The target is a phosphotransferase from Gammaproteobacteria, or possibly one domain of it. The site joins a stretch of strand, rich in charged residues, to a neighbouring helix that presents mostly aliphatic side chains. The binder is a nanobody, and each mutant is compared with the parent sequence, meaning the best design up to that point. All structures and binding outcomes described here come from computation, and none has been measured.

Target sequence: MCLWQRVVEADERRIALQAFDHVDAAHPLRHRDRLHAVHLAEYGAQAMAVHGGLLGQAAGLAPRPGLLVALRGVTLHRDRIDDLDGPLDGEAELLVDSDTGAQYAFVIRHAGDVIAEGRAAVIHP

Starting nanobody: QLQLVESGGGLVQAGGSMRLSCAASRNIGILLNGWHRQAPGKQRELVAKIFTRSTGYADSVKGRFTISRDNTKNTVYLQMNSLKVEDTAVYYCAAISGAGLETYWGQGTQVTVSS

A model of the two together, with the target as the first chain:
């Protein structure tokens, strides 16, 4: 299940994304009618996965599975996100890229304010 | 809403040249990334792609077609030289806009090469 709906901009080192369905009452990650901000870590991890997929597509490579192996330095500035009117704006920046994996920094904003940030790492088995 | 507008198509004699343009309604960087074509009775095929500075071409057009990008105009171009009757097709520009990485297409522009 992809948490992001739109790719706004990208280059070889970064991607900008938008999500719109965090306010949807039927959102599959809701618990007791709330979408908790802890899920923004998964938004961050998926942002890097989308960027990696885009780079692979551009290079003509077959899709490769990635395993998320680390989330580090994750800071959440809210408790819940289902009440945030307007899009979530995500950005992921490639810090390390190798044959065996990648590391990214991510930031998620709403209405210009940072609501989550952290780093994520993936390996390609 | 992202919009892609192709222009520059029309009728041209074999051996001639034509330049296609595809303008995006907003800056999408590397996401505005290529040209495809569909000839009558055939499947849509890649013609040319561009990523940052690298380019790729179908074998049938190498040496004759050149893709380029002008980021200040949010526009991708296809310069087509030494045109052949088999280049007759509807040409589509392509972009990626959704997070599922599906291709978003323009409406297409007809190129007809007469002998």
């Amino acid at each position: 299940m992809c948490l992001w709906q739109r790719v706004v901009e990208a280059d070889e080192r970064r991607i900008a994304l938008q999500a719109f369905d965090h306010v949807d009452a039927a959102h599959p990650l809701r618990h007791r009618d709330r979408l908790h901000a802890v899920h923004l870590a998964e938004y961050g991890a998926q942002a890097m996965a989308v960027h990696g997929g885009l780079l692979g597509q551009a290079a003509g490579l077959a899709p490769r599975p990635g395993l998320l192996v680390a989330l580090r330095g994750v800071t959440l500035h809210r408790d819940r996100i289902d009440d945030l009117d307007g899009p979530l704006d995500g950005e992921a920046e490639l810090l390390v890229d190798s044959d065996t994996g990648a590391q990214y920094a991510f930031v998620i904003r709403h209405a210009g304010d940072v609501i989550a940030e952290g780093r994520a790492a993936v390996i390609h088995p | 809403q992202l919009q892609l507008v192709e222009s520059g198509g029309g009728l041209v004699q074999a051996g001639g040249s034509m330049r296609l343009s595809c303008a995006a309604s907003r800056n999408i960087g590397i996401l505005l990334n290529g040209w495809h074509r569909q000839a009558p009775g055939k499947q849509r095929e890649l013609v040319a792609k561009i990523f940052t500075r690298s380019t790729g071409y179908a074998d049938s057009v190498k040496g004759r077609f050149t893709i380029s990008r002008d980021n200040t105009k949010n526009t991708v171009y296809l310069q087509m030289n030494s045109l052949k009757v088999e280049d007759t097709a509807v040409y589509y520009c392509a972009a990626i806009s959704g997070a599922g990485l599906e291709t978003y297409w323009g409406q297409g522009t007809q190129v007809t090469v007469s002998s």

Residues are numbered sequentially along each chain, without an antibody numbering scheme.

Given valine in place of Ile30 in CDR1, the model expects essentially unaltered binding. Isoleucine rests on target Ala10 and Asp11 and shares a backbone hydrogen bond with Ala10, whereas the shorter valine has no lasting contact. The pose shifts, and new contacts, including a salt bridge from binder Lys49 to target Glu12, may offset the loss. The parent sequence stays.

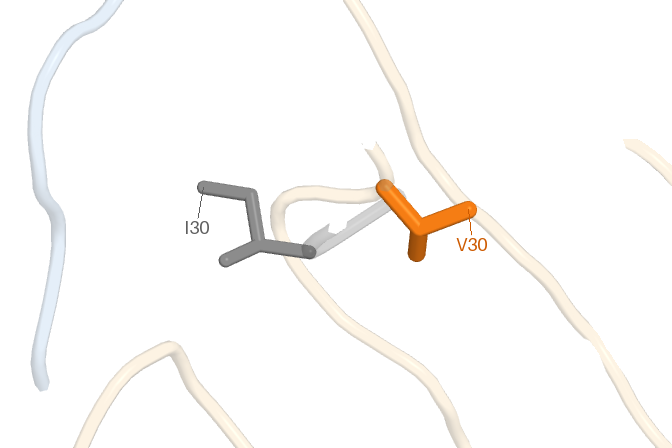
Valine in place of Ile30, with the old side chain gray and the new one orange; target residues, blue in close-ups, are too distant to appear. Here and below, any dashes link polar atoms that lie close in one sampled model; the text counts only contacts that most of the models share.

With serine in place of Leu101 in CDR3, the computed verdict is greatly worsened binding. Leucine lies against Gly53 and Leu54 of the target helix, and its backbone hydrogen-bonds to target Gln57. The mutant cannot be placed reliably on the target, which suggests that a small polar side chain removes important nonpolar support.

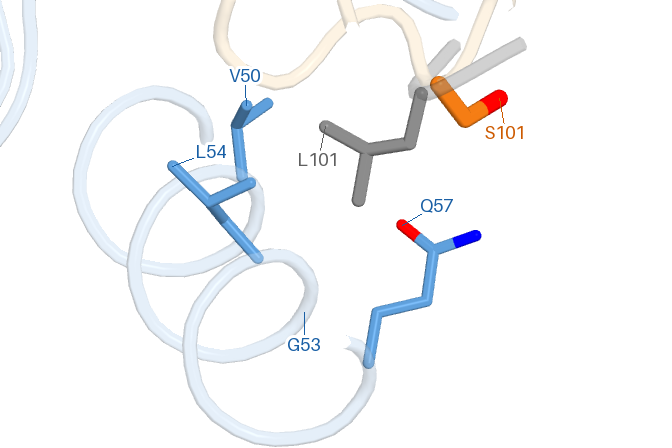
Serine in place of Leu101, with target Val50, Gly53, Leu54 and Gln57.

It would seem that tryptophan in place of Phe51 in CDR2, together with aspartate in place of Ala99 in CDR3, leaves predicted affinity higher. Phenylalanine reaches only the target helix, at Leu55 and Ala58. The larger indole keeps those contacts, extends to target Leu54, Ala10, Asp11 and Glu12, and donates a hydrogen bond to Glu12, which a phenyl ring cannot do. Aspartate merely grazes target Gln5 and Arg6, giving up alanine's packing against Trp4 and Gln5 and its backbone bond to Gln5.

As the pose shifts, binder Lys49 and Arg53 form salt bridges with target Glu12 and Glu9, respectively, and binder Leu101 leaves target Gly53 and Leu54. The two mutations arrive together, so the gain cannot be assigned to either. Both enter the parent sequence.

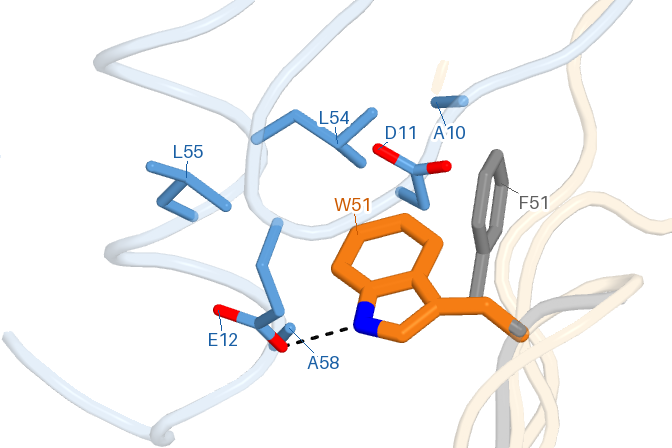
Tryptophan in place of Phe51, with target Ala10, Asp11, Glu12, Leu54, Leu55 and Ala58.

The modelled affinity of the mutant with phenylalanine in place of Leu31, in CDR1, comes out behind that of the parent sequence. Leucine touches target Val7, Glu9 and Leu54, while the ring settles against Gln5, Arg6, Val7 and Val50 in a shifted pose. Binder Leu101 loses its backbone bond to target Gln57, so accommodating the extra bulk may disturb the wider interface.

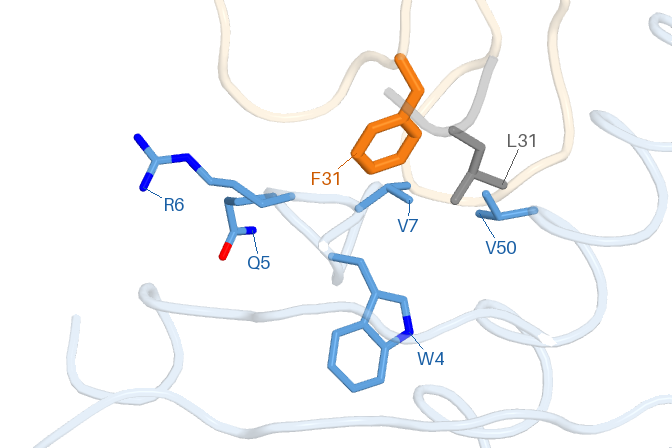
Phenylalanine in place of Leu31, with target Gln5, Arg6, Val7 and Val50.

Given asparagine in place of Leu101, the model expects sharply diminished binding. In the present parent, leucine sits against target Val7 and bonds through its backbone to target Gln57. Asparagine only brushes Gln57, and binder Ile96 loses contact with target Leu54 and Ala58. Like serine, the polar amide appears ill suited to this nonpolar patch.

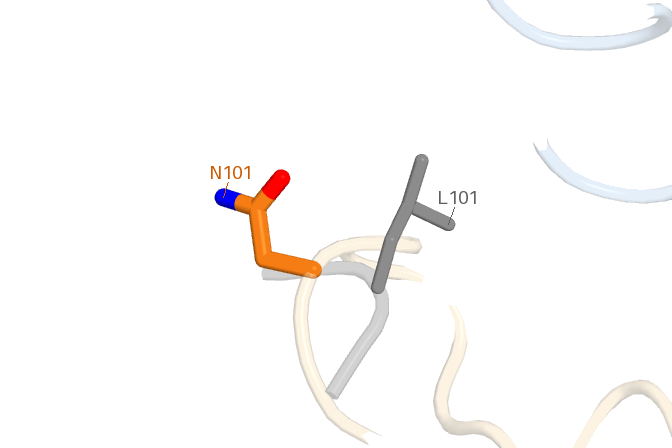
Asparagine in place of Leu101, with no target residue near enough to be drawn.

For valine in place of Leu31, the predicted verdict is improved binding. Valine keeps target Val7 but lets go of Glu9 and Leu54. Meanwhile binder Thr52 comes to rest on target Glu9 and hydrogen-bonds to the backbone of Ala10. A smaller residue in CDR1 may let CDR2 sit better on the strand. Valine is carried forward.

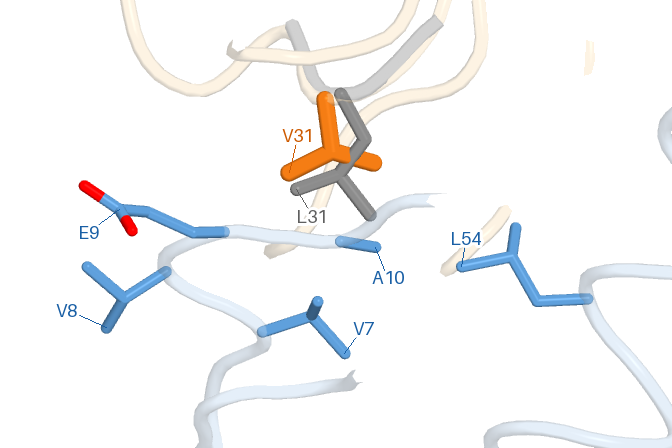
Valine in place of Leu31, with target Val7, Glu9, Ala10 and Leu54.

Phenylalanine in place of Leu101 would seem to leave computed affinity lower. The ring still meets target Val7, but the backbone hydrogen bond to target Gln57 disappears. Hydrophobicity alone is apparently insufficient, perhaps because the shape of the side chain also positions the main chain.

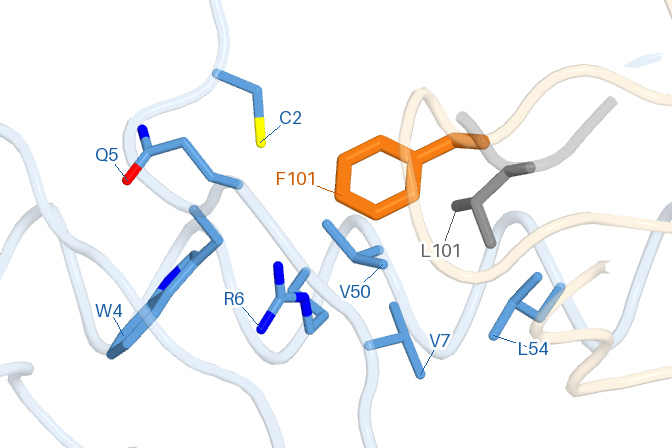
Phenylalanine in place of Leu101, with target Trp4, Val7, Val50 and Leu54.

Set against the parent sequence, the mutant with threonine in place of Leu101 comes out behind in predicted affinity. Threonine preserves the backbone bond to target Gln57 but touches Leu54 instead of Val7. Of the residues tried here, only leucine combines that bond with the Val7 contact, which may explain the preference for it.

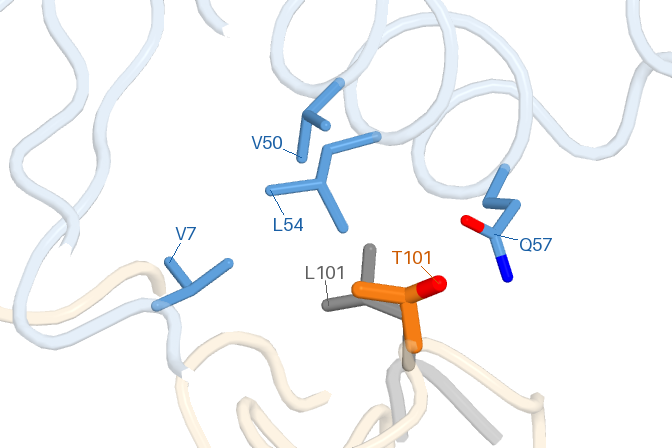
Threonine in place of Leu101, with target Val7, Val50, Leu54 and Gln57.

Given tryptophan in place of Gly98 in CDR3, binding is expected to be greatly diminished. Glycine forms a main-chain hydrogen bond with target Val7, and the mutant has no dependable bound arrangement. Such a close approach between backbones probably leaves too little room for an indole.

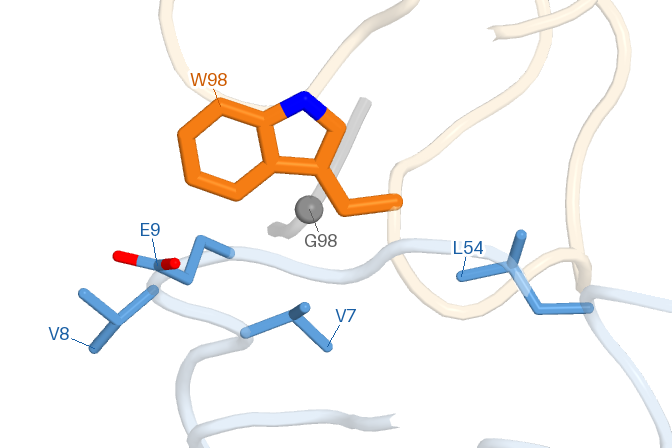
Tryptophan in place of Gly98, with target Val7, Val8, Glu9 and Leu54.

With proline in place of Thr52 and threonine in place of Ser54, both in the binder's CDR2, modelled binding holds about steady. Proline has neither a backbone NH nor a hydroxyl, and it trades the hydrogen bonds to target Ala10 for packing against Val7 and Val8. The new Thr54 bonds to the Ala10 backbone, where serine had only skimmed target Asp11. In the shifted pose, binder Asn33 gains a hydrogen bond to target Gln57, while Trp51 and Gly98 lose theirs. The exchanges appear to cancel, and neither mutation is kept.

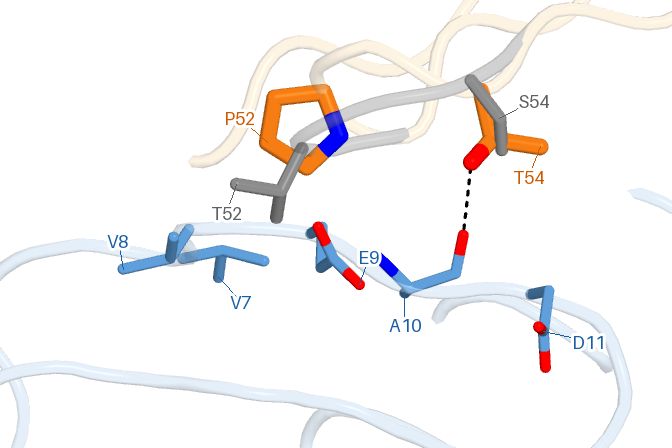
Proline in place of Thr52 and threonine in place of Ser54, with target Val7 through Asp11.

It would seem that phenylalanine in place of Leu32, in CDR1, leaves predicted affinity higher. Both side chains lie against target Ala58, and binder Ile96 now touches that alanine too. A broad ring may cover the small methyl group more fully, although the contacts change too little to establish this. Phenylalanine joins the parent sequence.

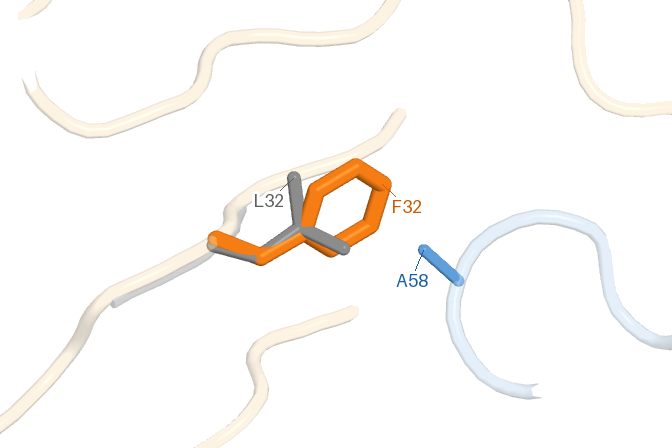
Phenylalanine in place of Leu32, with target Ala58.

The computed affinity of the mutant with histidine in place of Trp51 falls far behind that of the parent sequence. Tryptophan spans the target from Ala10, Asp11 and Glu12 to the helix, and with histidine no trustworthy pose emerges. An imidazole can also donate a hydrogen bond, so the missing ingredient is probably the reach and nonpolar area of the indole.

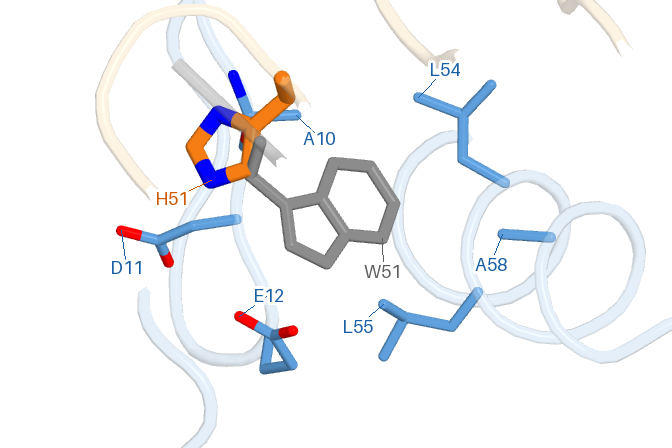
Histidine in place of Trp51, with target Ala10, Asp11, Glu12, Leu54, Leu55 and Ala58.

Given serine in place of Gly98, the model expects much the same binding. The main-chain hydrogen bond with target Val7 survives, and the hydroxyl adds no contact. There seems to be room for a small side chain but no reward for it, and glycine stays.

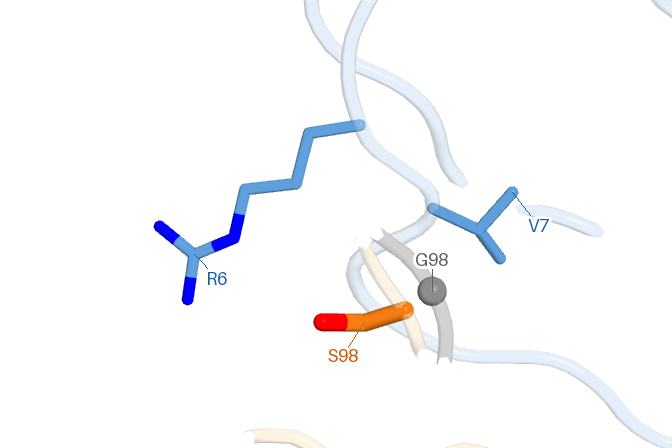
Serine in place of Gly98, with target Arg6 and Val7.

For isoleucine in place of Gly98, the predicted verdict is severely worsened binding. Isoleucine touches target Cys2 and the run from Trp4 to Val7, yet loses the backbone bond to Val7. Binder Asp99 also loses the salt bridge it makes with target Arg6 in this parent, and binder Leu101 parts from Val7. The bulky, β-branched side chain probably displaces the loop, at a cost that its new contacts cannot repay.

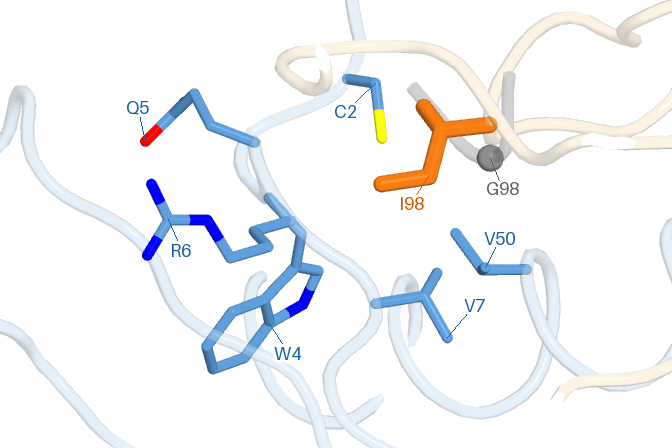
Isoleucine in place of Gly98, with target Cys2, Trp4, Gln5, Arg6 and Val7.

Histidine in place of Thr52 appears to leave modelled affinity lower. It retains the packing against target Glu9 and the main-chain bond with Ala10, but replaces threonine's side-chain bond to the Ala10 backbone with one to Glu9. A short hydroxyl fastened to the main chain may be worth more than a bond to a flexible carboxylate.

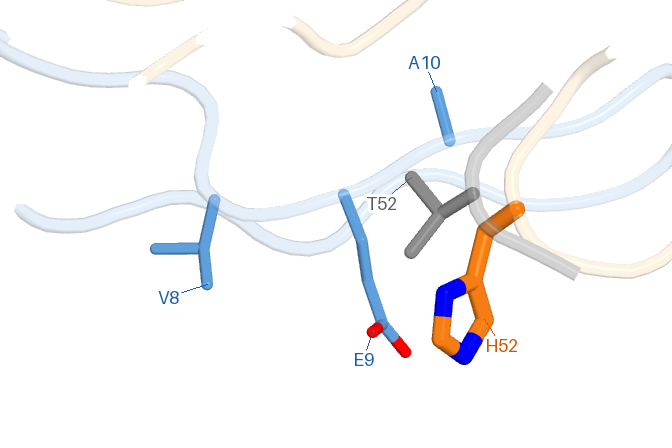
Histidine in place of Thr52, with target Val8, Glu9 and Ala10.

The mutant with glutamate in place of Asp99 comes out about even with the parent sequence in predicted affinity. Either carboxylate forms a salt bridge with target Arg6. The longer glutamate also lies along the arginine, with no evident benefit, and aspartate is retained.

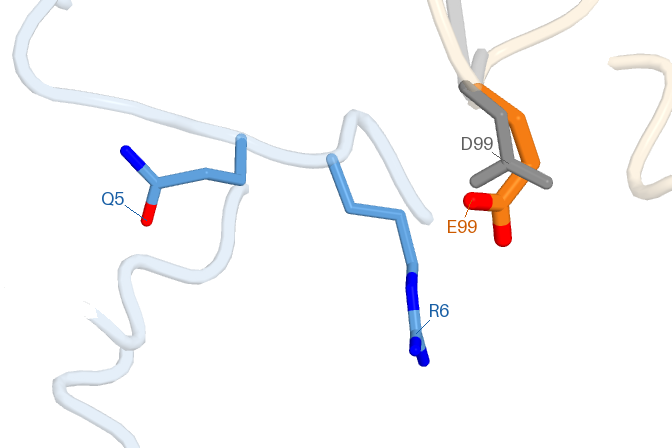
Glutamate in place of Asp99, with target Gln5 and Arg6.

Given aspartate in place of Gly98, expected binding is roughly unaltered. The backbone bond with target Val7 persists. Binder Asp99 loses its salt bridge to target Arg6, but binder Val31 gains contact with target Leu54, and binder Arg53 no longer lies near the like charge of target Arg14. These changes may balance, and the mutation is not adopted.

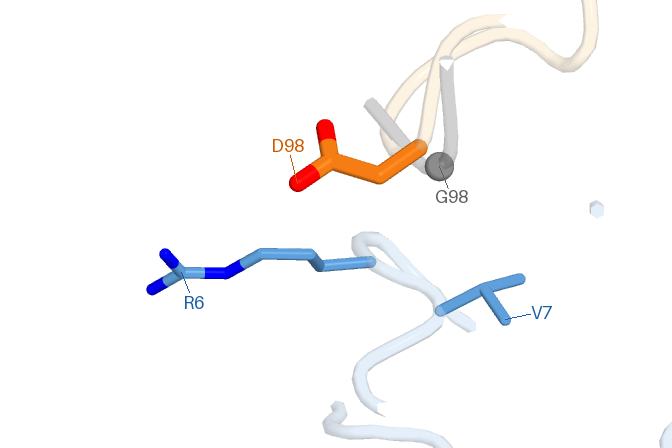
Aspartate in place of Gly98, with target Arg6 and Val7.

With tyrosine in place of Asp99, the computed verdict is steady binding. Tyrosine lies against target Arg6 and hydrogen-bonds to it, apparently an adequate substitute for the salt bridge. A negative charge thus seems dispensable here, though the parent sequence keeps it.

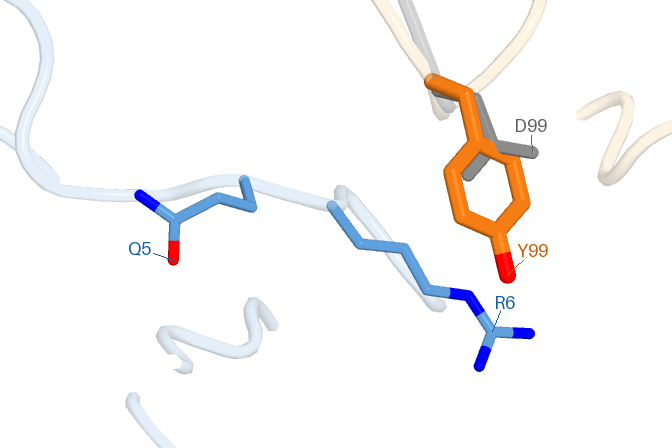
Tyrosine in place of Asp99, with target Gln5 and Arg6.

Alanine in place of Gly98 would seem to leave predicted affinity where it was. Like serine and aspartate, alanine preserves the backbone bond with target Val7, consistent with a position that is sensitive to size and shape more than polarity. Glycine remains.

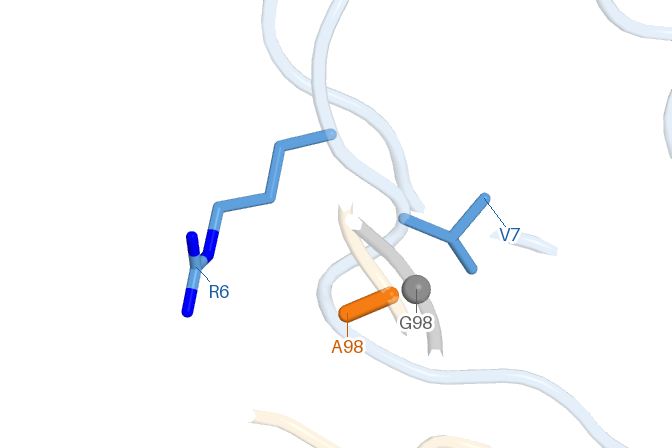
Alanine in place of Gly98, with target Arg6 and Val7.

The best design of the series carries valine in place of Leu31, phenylalanine in place of Leu32, tryptophan in place of Phe51 and aspartate in place of Ala99. It is predicted to bind far better than the starting nanobody, and its interface is modelled with confidence.

Final sequence: QLQLVESGGGLVQAGGSMRLSCAASRNIGIVFNGWHRQAPGKQRELVAKIWTRSTGYADSVKGRFTISRDNTKNTVYLQMNSLKVEDTAVYYCAAISGDGLETYWGQGTQVTVSS

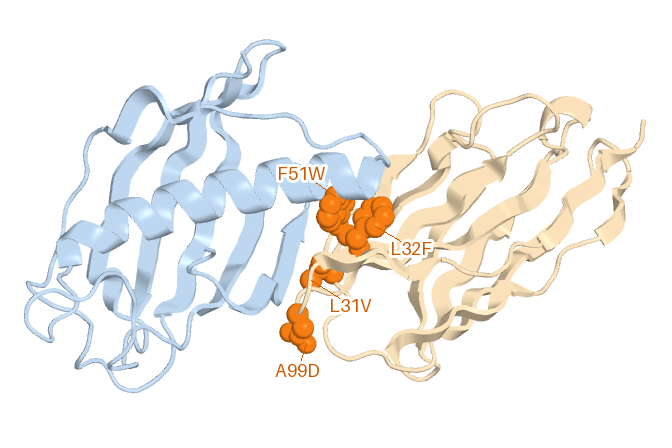
The whole final complex, with the target pale blue, the binder pale orange and the side chains that differ from the start as orange spheres.

The predictions favor a binder that holds strand and helix together. In CDR2, this means tryptophan at position 51 to span the two and threonine at 52 to bond to the backbone of target Ala10, flanked by Lys49 and Arg53, which pair with target Glu12 and Glu9. In CDR1, they favor a compact valine at 31 against target Val7 and a phenyl ring at 32 against target Ala58.

In CDR3, they favor leucine at 101, touching target Val7 while its backbone bonds to Gln57, and a small residue at 98 that preserves main-chain pairing with Val7. Position 99 is more permissive, with aspartate, glutamate and tyrosine all able to engage target Arg6. The changes to avoid, by these predictions, are bulk at 31 or 98, histidine at 51 or 52, and polar or aromatic replacements at 101.